# Fitting a minibinder to a YdaS family helix-turn-helix protein

The surface covered by this 94-residue minibinder was a largely hydrophobic set of helices, together with neighbouring loops, on a YdaS family helix-turn-helix protein from Paraburkholderia.

Target sequence: MPKKTTRATDDDVQAGHAELRRAIILCGSRTELARRISVYRPCSAARIQQWQTRHMPVPPEFAPFISAAVSGRVTVDALCPDYGGWTLLREQFEIQDLNRESADA

Starting binder sequence: QYAAPGKNYIWVITKLDKKGKIFRLQAIDKKTGKVVAEKEVKVDSKNPAEPGYILVLKDSAIFVLLDPKTNEAYPFKMDKDGNVKKGKPFKSNQ

This is the structural model for those sequences.
């Protein structure tokens, strides 16, 4: 167990950003990722860039849409590794995998 | 109103009331454009809830409603046949 003030959250944010960058590459651009997310929920390329430049955690409310934008090639667990909701949803609905079919299948 | 397309269906959540307590969950067949499943759900949140996100599964979806003041999430899973399971609310750690 960590006992120091150093937080696992910073490493989790960096891991999530690595997966976000992979999603950007899979789409070809931040603009294209934003366009695909916007099918579900308004999202600009500037908003995505803001997460990256301000070292913000990828918001859990956007993670499912990022994953869907790349056909599940990037997972919600990898985007938001410190968000406890993924485990809770899997357990209470008896689901093994939260990654899913894309509209572009 | 939020929509999340999957392989065979579009999963839609619509707020039905100003108090943010009643929502409509729908599955729309992508091929025909017809609503094949529809249910109203009530969210017993302390404050008005709003759509948070939708997780699209094979032939079902998880709809998560959020009380933005308490950060409590209210999950509902609906399949393509309109069967809804209400999940236990949980605290978001955003």
């Amino acid at each position: 167990m960590p006992k120091k003030t150093t937080r696992a959250t910073d490493d989790d944010v960096q891991a999530g950003h690595a997966e976000l960058r992979r999603a950007i590459i899979l789409c070809g651009s931040r603009t294209e990722l934003a366009r695909r997310i916007s099918v579900y929920r308004p999202c600009s390329a500037a908003r995505i860039q803001q997460w990256q430049t301000r070292h913000m955690p990828v918001p859990p409310e956007f993670a499912p849409f990022i994953s869907a934008a790349v056909s599940g090639r990037v997972t919600v667990d990898a985007l938001c590794p410190d968000y406890g909701g993924w485990t809770l949803l899997r357990e209470q609905f008896e689901i093994q995998d939260l990654n899913r079919e894309s509209a572009d299948a | 109103q939020y929509a999340a397309p999957g392989k065979n269906y579009i999963w839609v959540i619509t707020k039905l009331d100003k108090k943010g307590k009643i929502f409509r969950l729908q599955a729309i067949d992508k091929k025909t454009g017809k609503v094949v499943a529809e249910k109203e759900v009530k969210v017993d949140s302390k404050n008005p809830a709003e759509p948070g996100y939708i997780l699209v599964l094979k032939d079902s979806a998880i709809f998560v409603l959020l009380d933005p003041k308490t950060n409590e999430a209210y999950p509902f899973k609906m399949d393509k046949d309109g069967n809804v399971k209400k999940g236990k609310p949980f605290k978001s750690n955003q």

All structures and binding outcomes here came from computation, not measurement.

At the start, the binder's strands 5 to 7 lay across target Pro64, Trp86, Leu89, Phe93, Ile95 and Leu98. Strand 1 ran past target Tyr40, and the C-terminal loop followed the target helix bearing Leu88 and Gln92. Each trial was made from, and compared with, the best design so far, called the template.

## Around target Gln92 and Phe93

Trial 1 made I62E in strand 6, where the isoleucine rested against target Phe93 and Ile95. The mutation was predicted to be very harmful, and the starting design remained the template. The variant could not be placed reliably on the target, probably because a carboxylate is costly to strip of water between nonpolar side chains.

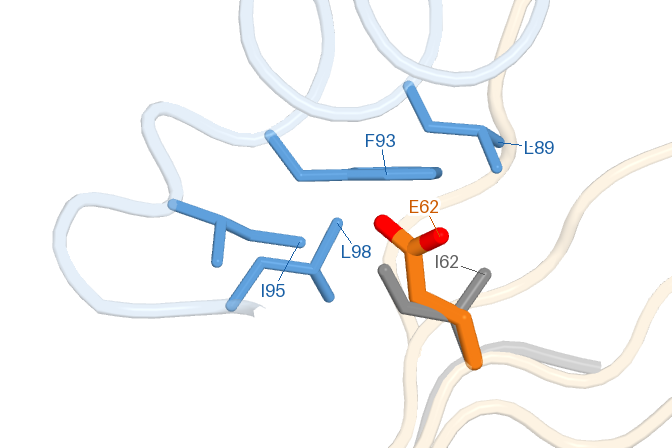
I62E beside target Leu89, Phe93, Ile95 and Leu98, with the old side chain in gray, the new one in orange and target residues in blue. Only one of the repeated predictions is pictured each time, with dashes for its possible hydrogen bonds; the text follows the consensus of the predictions, so the two can differ.

In trial 2, F76I replaced a strand 7 phenylalanine that only grazed target Phe93. It was predicted to be neutral and was not kept. Isoleucine made equally little contact, suggesting that the ring had contributed little. Elsewhere, a hydrogen bond from the backbone of binder Lys7 to target Glu101 disappeared at no apparent cost.

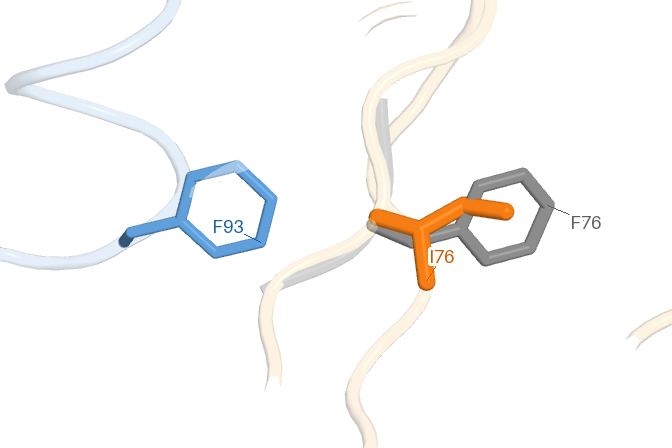
F76I near target Phe93.

Trial 3 tested K88Y in the C-terminal loop, where the lysine's backbone hydrogen-bonded to target Gln92. The calculation neither favored nor disfavored it, so the template stood. Tyrosine kept the bond and also leaned on Gln92, while binder Ala4 lost its packing against target Tyr40. Extra contact with a flexible, polar side chain may have been worth little.

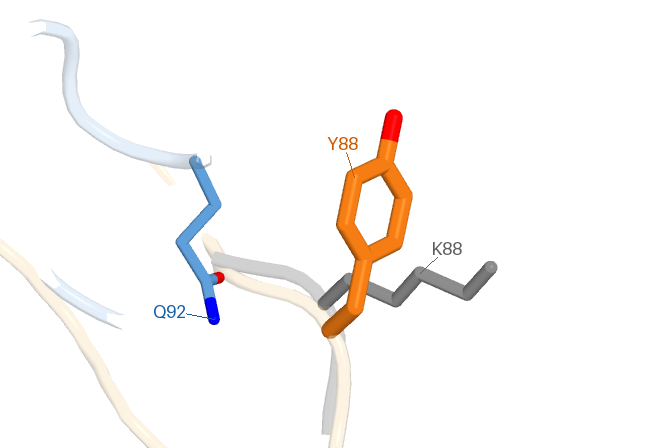
K88Y beside target Gln92.

Trial 4, P75L, changed a strand 7 proline seated against target Leu89 and Phe93. It was strongly disfavored by the calculation and was dropped. No dependable model of the complex emerged. Since leucine is also nonpolar, the likely problem was shape: the compact proline ring may have fitted where a longer side chain could not, or may have set the local backbone geometry.

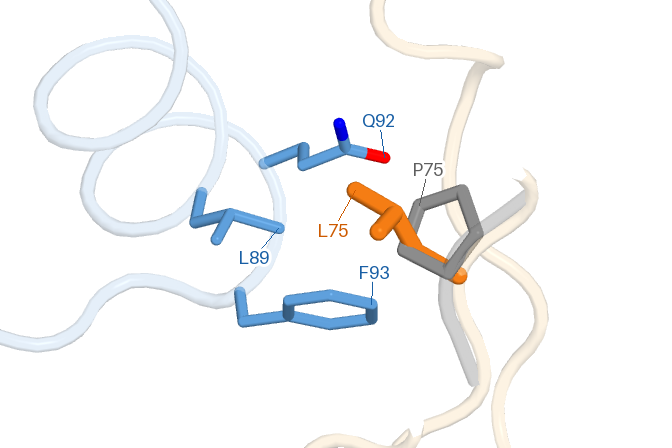
P75L, with the variant laid onto the template's pose, near target Leu89, Gln92 and Phe93.

## The hydrophobic face and its margins

Trial 5 combined A3W/L55Y/K85V. Binder Ala3, in strand 1, brushed target Val39 and Tyr40; Leu55, in strand 5, contacted target Pro64 and Leu98; and Lys85, in strand 8, lay against target Phe93 and hydrogen-bonded to the backbone of Gln92. The set was predicted to be highly deleterious and was discarded. The binding mode became uncertain. Either new aromatic ring might have crowded the interface, and valine could not supply the lysine's hydrogen bond, but no single mutation could be blamed.

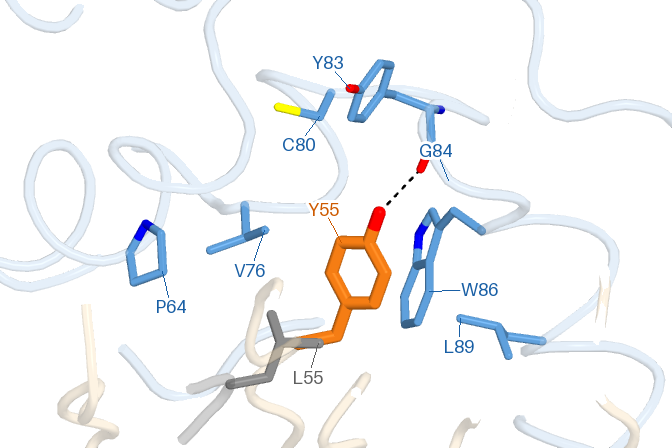
L55Y among target residues including Pro64, Val76, Tyr83, Trp86 and Leu89.

In trial 6, G87A added a methyl group to a loop glycine that was just within reach of target Gln92 and Phe93. It was predicted to be harmless but no better, and was not adopted. Alanine packed against both residues, while the hydrogen bonds from binder Lys7 to target Glu101 and binder Lys85 to target Gln92 were lost. The gains and losses may have cancelled, or all may have been minor.

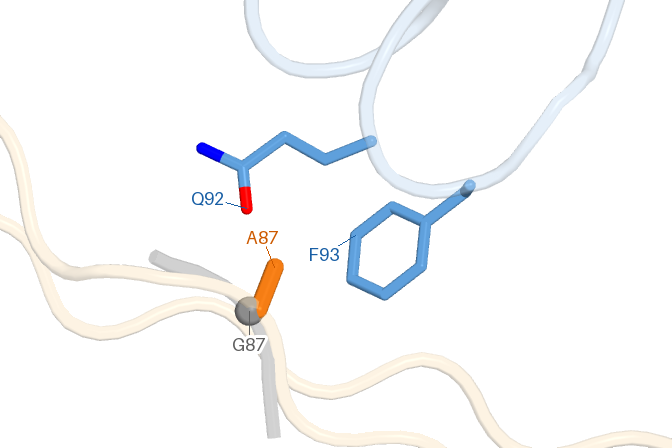
G87A next to target Gln92 and Phe93.

Trial 7 made F90N farther along that loop, where the ring covered target Gly85, Leu88 and Leu89. The calculation disfavored it, and phenylalanine stayed. The variant's contacts could not be assigned with confidence. A glycine in a helix leaves a shallow hollow, here bordered by leucines, and a small polar amide probably filled it less well than an aromatic ring.

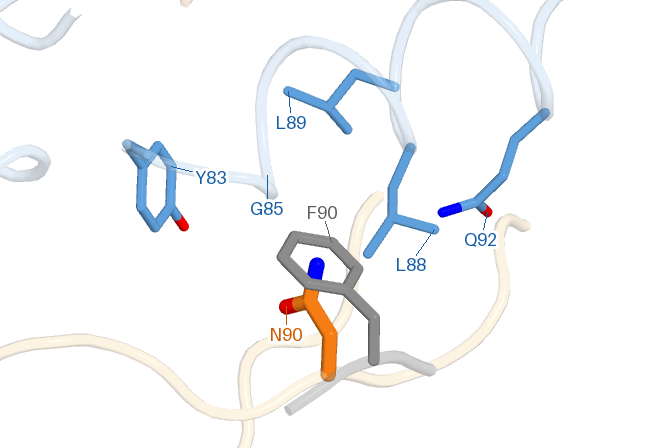
F90N with target Tyr83, Gly85, Leu88, Leu89 and Gln92.

Trial 8, F76M, returned to the strand 7 phenylalanine at the fringe of target Phe93. The change was predicted to be neutral and left the template as it was. Methionine also made only glancing contact, although binder Leu55 picked up target Val76. With two differently shaped replacements tolerated, position 76 seemed to matter little for recognition.

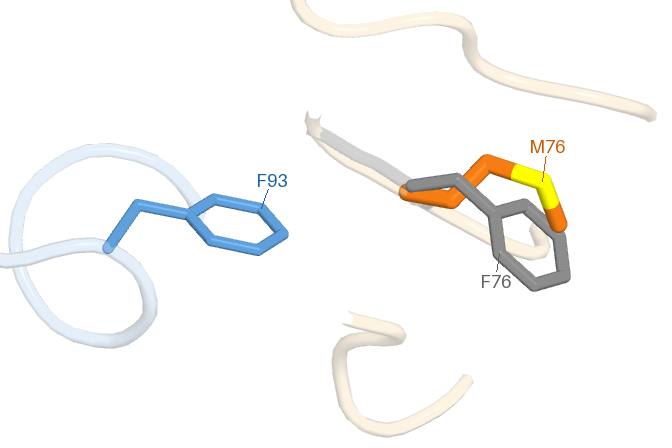
F76M near target Phe93.

Trial 9 combined G52S/L57H/K77L. In strand 5, the backbone of binder Gly52 hydrogen-bonded to target Arg41, and Leu57 touched target Ile95 and Leu98; in strand 7, Lys77 lay across target Phe93 and Ile95. The set was predicted to be beneficial and became the template.

Ser52 and His57 preserved their predecessors' contacts, and Leu77 retained only target Phe93. Binder Tyr2 gained a hydrogen bond to target Arg41, while binder Ala4 eased away from target Tyr40 and the hydrogen bonds of binder Lys7 and Lys85 were lost. Replacing a charge with leucine beside an aromatic ring was one plausible benefit, but the three mutations were never separated.

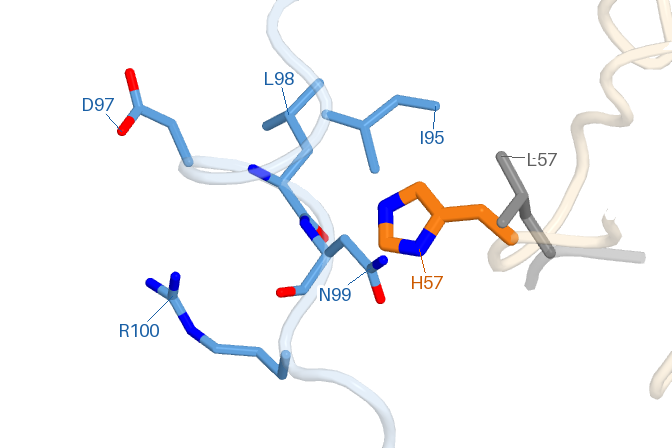
L57H beside target Ile95, Asp97, Leu98, Asn99 and Arg100.

## The flanks at target Tyr40 and Gln92

Trial 10 introduced A4L in strand 1, where the alanine now scarcely reached target Tyr40. It was favored by the calculation and was carried forward. Leucine extended to target Pro64, Phe65 and Ala68, a nonpolar helical patch that a methyl group was probably too short to cover. That packing apparently outweighed two losses: the hydrogen bond from binder Tyr2 to target Arg41, and the contact of binder Tyr53 with target Phe65.

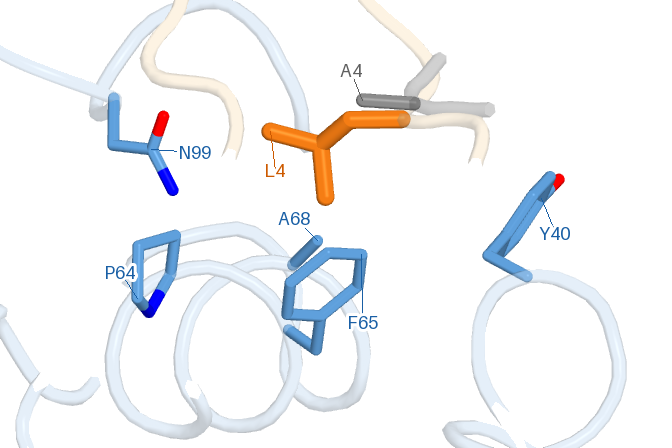
A4L with target Tyr40, Pro64, Phe65, Ala68 and Asn99.

In trial 11, K88E reversed the charge of the loop lysine whose main chain bonded to target Gln92. The reversal was predicted to be harmless, without any gain, and was set aside. Glutamate made the same bond, as expected of an interaction that did not involve the side chain.

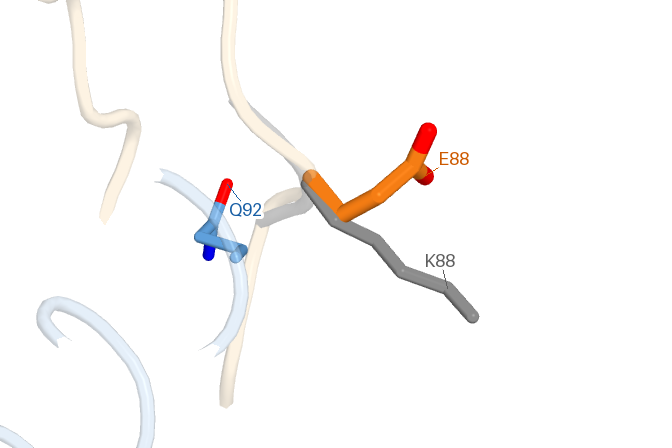
K88E beside target Gln92.

Trial 12 tried K88L at the same backbone contact with target Gln92. The calculation was again indifferent, and lysine remained. The hydrogen bond persisted, and binder Lys58 gained a contact with target Glu101. Aromatic, acidic and aliphatic replacements had now all matched lysine, which suggested that position 88 contributed mainly through its backbone.

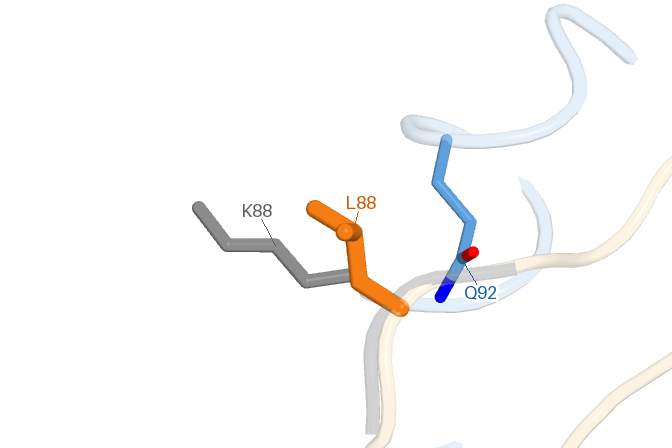
K88L beside target Gln92.

Trial 13, Y2S, shortened a strand 1 tyrosine that rested on target Arg41. It was predicted to be harmful and was not retained. Serine only skimmed target Tyr40 and Phe65. Binder Ala3 also lost its backbone-to-backbone hydrogen bond with target Tyr40, and binder Pro5 lost contact with target Ala68. Aromatic rings pack well against arginine, and this one may have held the neighbouring stretch of strand in place.

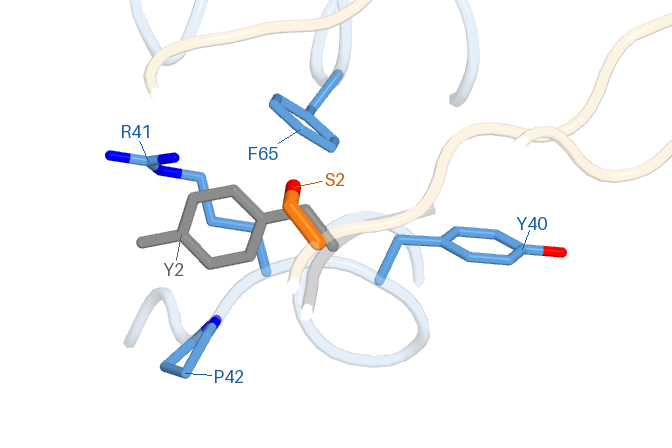
Y2S near target Tyr40, Arg41, Pro42 and Phe65.

## The binder's strand 5 and N-terminus

Trial 14 made Y53E in strand 5. The tyrosine sat among target Glu61, Pro64, Tyr83, Trp86 and Leu89 and hydrogen-bonded to Tyr83. The mutation was predicted to be severely deleterious, so tyrosine stayed. No trustworthy arrangement of the two chains was found. Glutamate probably left a largely nonpolar pocket underfilled while bringing a like charge close to target Glu61.

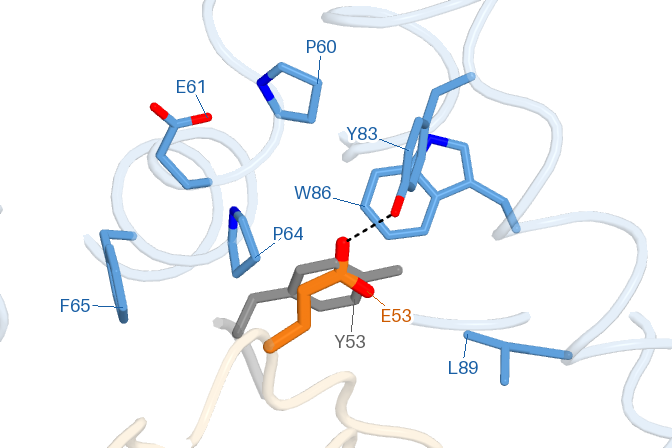
Y53E among target residues including Glu61, Pro64, Tyr83, Trp86 and Leu89.

Trial 15 combined Y2N/A3G/Y53K. In the template, binder Tyr2 lay on target Arg41, Ala3 packed against target Tyr40 and paired with its backbone, and Tyr53 occupied the pocket beside target Tyr83 and Trp86. The calculation strongly disfavored the set, and it was discarded. The complex was too uncertain to reveal new contacts. The result was consistent with a pocket that suited neither charge, though losing the ring at position 2 or loosening the strand with glycine could also have been responsible.

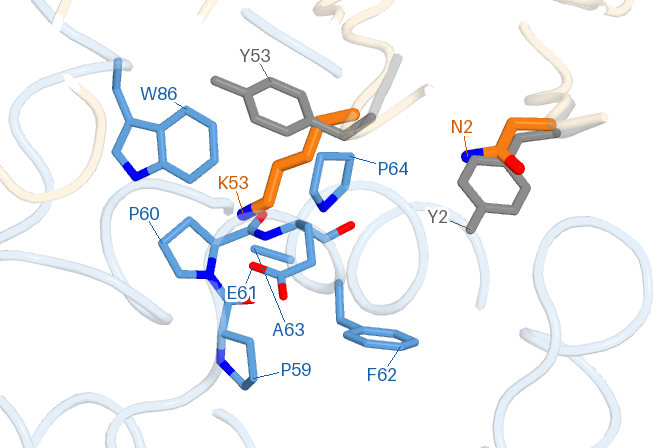
Y53K and Y2N, with the variant laid onto the template's pose, shown with target residues including Pro60, Glu61, Pro64 and Trp86.

In trial 16, S52N altered the strand 5 serine whose backbone bonded to target Arg41. It was predicted to be neutral, and serine was kept. Asparagine maintained the bond, so the choice between these two polar side chains seemed unimportant.

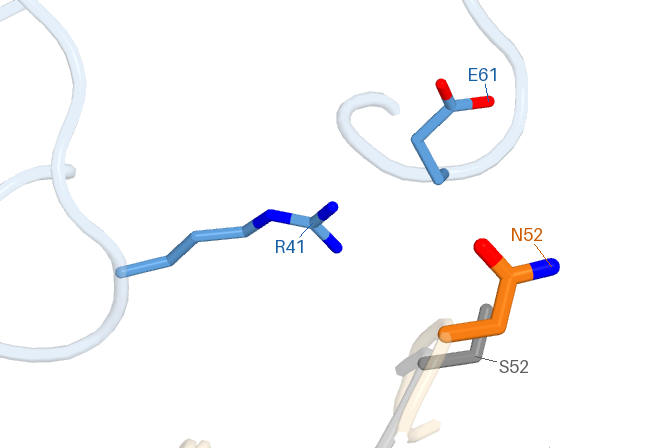
S52N near target Arg41 and Glu61.

Trial 17, L55I, moved the branch point of a strand 5 side chain that touched target Pro64, Val76, Trp86 and Leu98. It was predicted to be helpful and entered the template. Isoleucine kept all of these contacts except Val76. Binder Tyr2 regained its hydrogen bond to target Arg41, and binder Pro5 exchanged its contact with target Ala68 for a backbone hydrogen bond to target Arg100. Beta-branched residues suit strands, so the benefit may have come from a subtly better seating of the sheet.

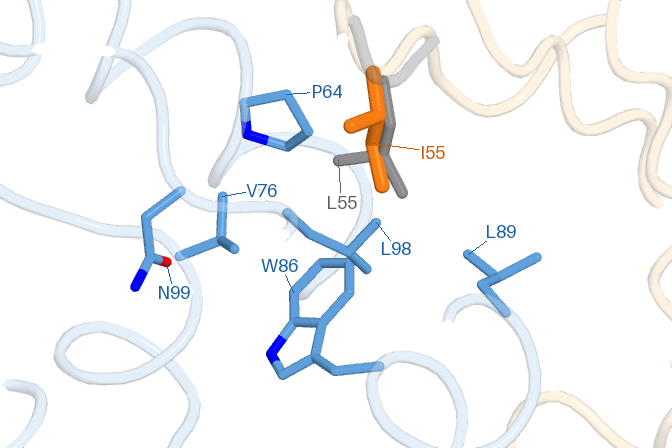
L55I with target Pro64, Val76, Trp86, Leu89, Leu98 and Asn99.

Trial 18 tested Q1L at the binder's N-terminus, where glutamine made only marginal contact with target Tyr40. It was disfavored by the calculation and was dropped. Leucine was just as peripheral, and the contacts did not explain the result.

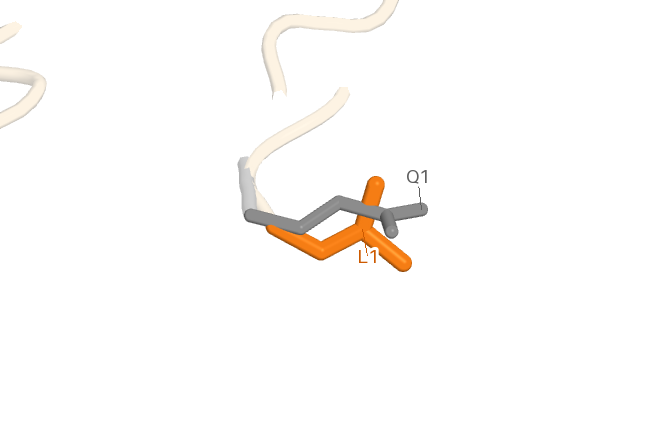
Q1L, with no target residue close enough to be drawn.

## The interface as a whole

The best design was the template from trial 17, carrying A4L/G52S/L55I/L57H/K77L. The calculation favored it over the starting design by a wide margin, and its interface was modelled with confidence.

Final binder sequence: QYALPGKNYIWVITKLDKKGKIFRLQAIDKKTGKVVAEKEVKVDSKNPAEPSYIIVHKDSAIFVLLDPKTNEAYPFLMDKDGNVKKGKPFKSNQ

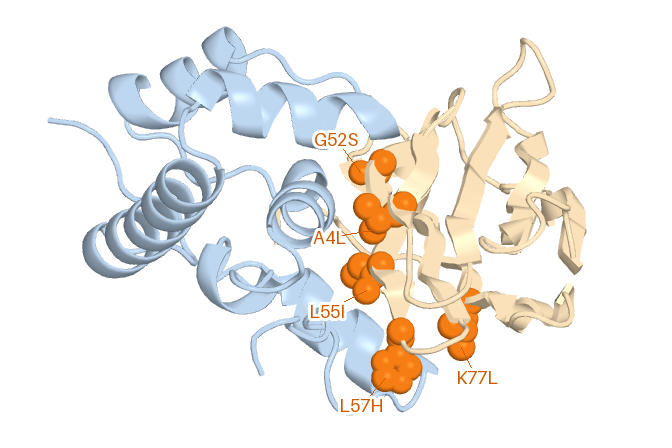
The whole final complex, with the target in pale blue, the binder in pale orange and the side chains that differ from the start as orange spheres.

The predictions favored a binder with a closely fitted, nonpolar centre. That meant a tyrosine at binder position 53, packed by target Pro64 and Trp86 and hydrogen-bonded to Tyr83, with isoleucine preferred to leucine at binder position 55. It also meant an aliphatic binder Ile62 and a compact Pro75 against target Leu89 and Phe93, and an aromatic binder Phe90 over target Gly85. In the binder's strand 1, the calculation favored Tyr2 against target Arg41 and a leucine at position 4 reaching target Phe65 and Ala68. Binder Ser52, His57 and Leu77 were supported only as a group, with His57 hydrogen-bonding to the backbone of target Asp97 in the final model.

Binder positions 76, 87 and 88 tolerated the replacements tried without gaining from them, as did position 52 when serine became asparagine. The changes to avoid, according to the predictions, were acidic residues at binder positions 53 and 62, small polar residues in place of the rings at 2 and 90, a longer side chain at 75 and, for reasons that remained unclear, leucine at position 1.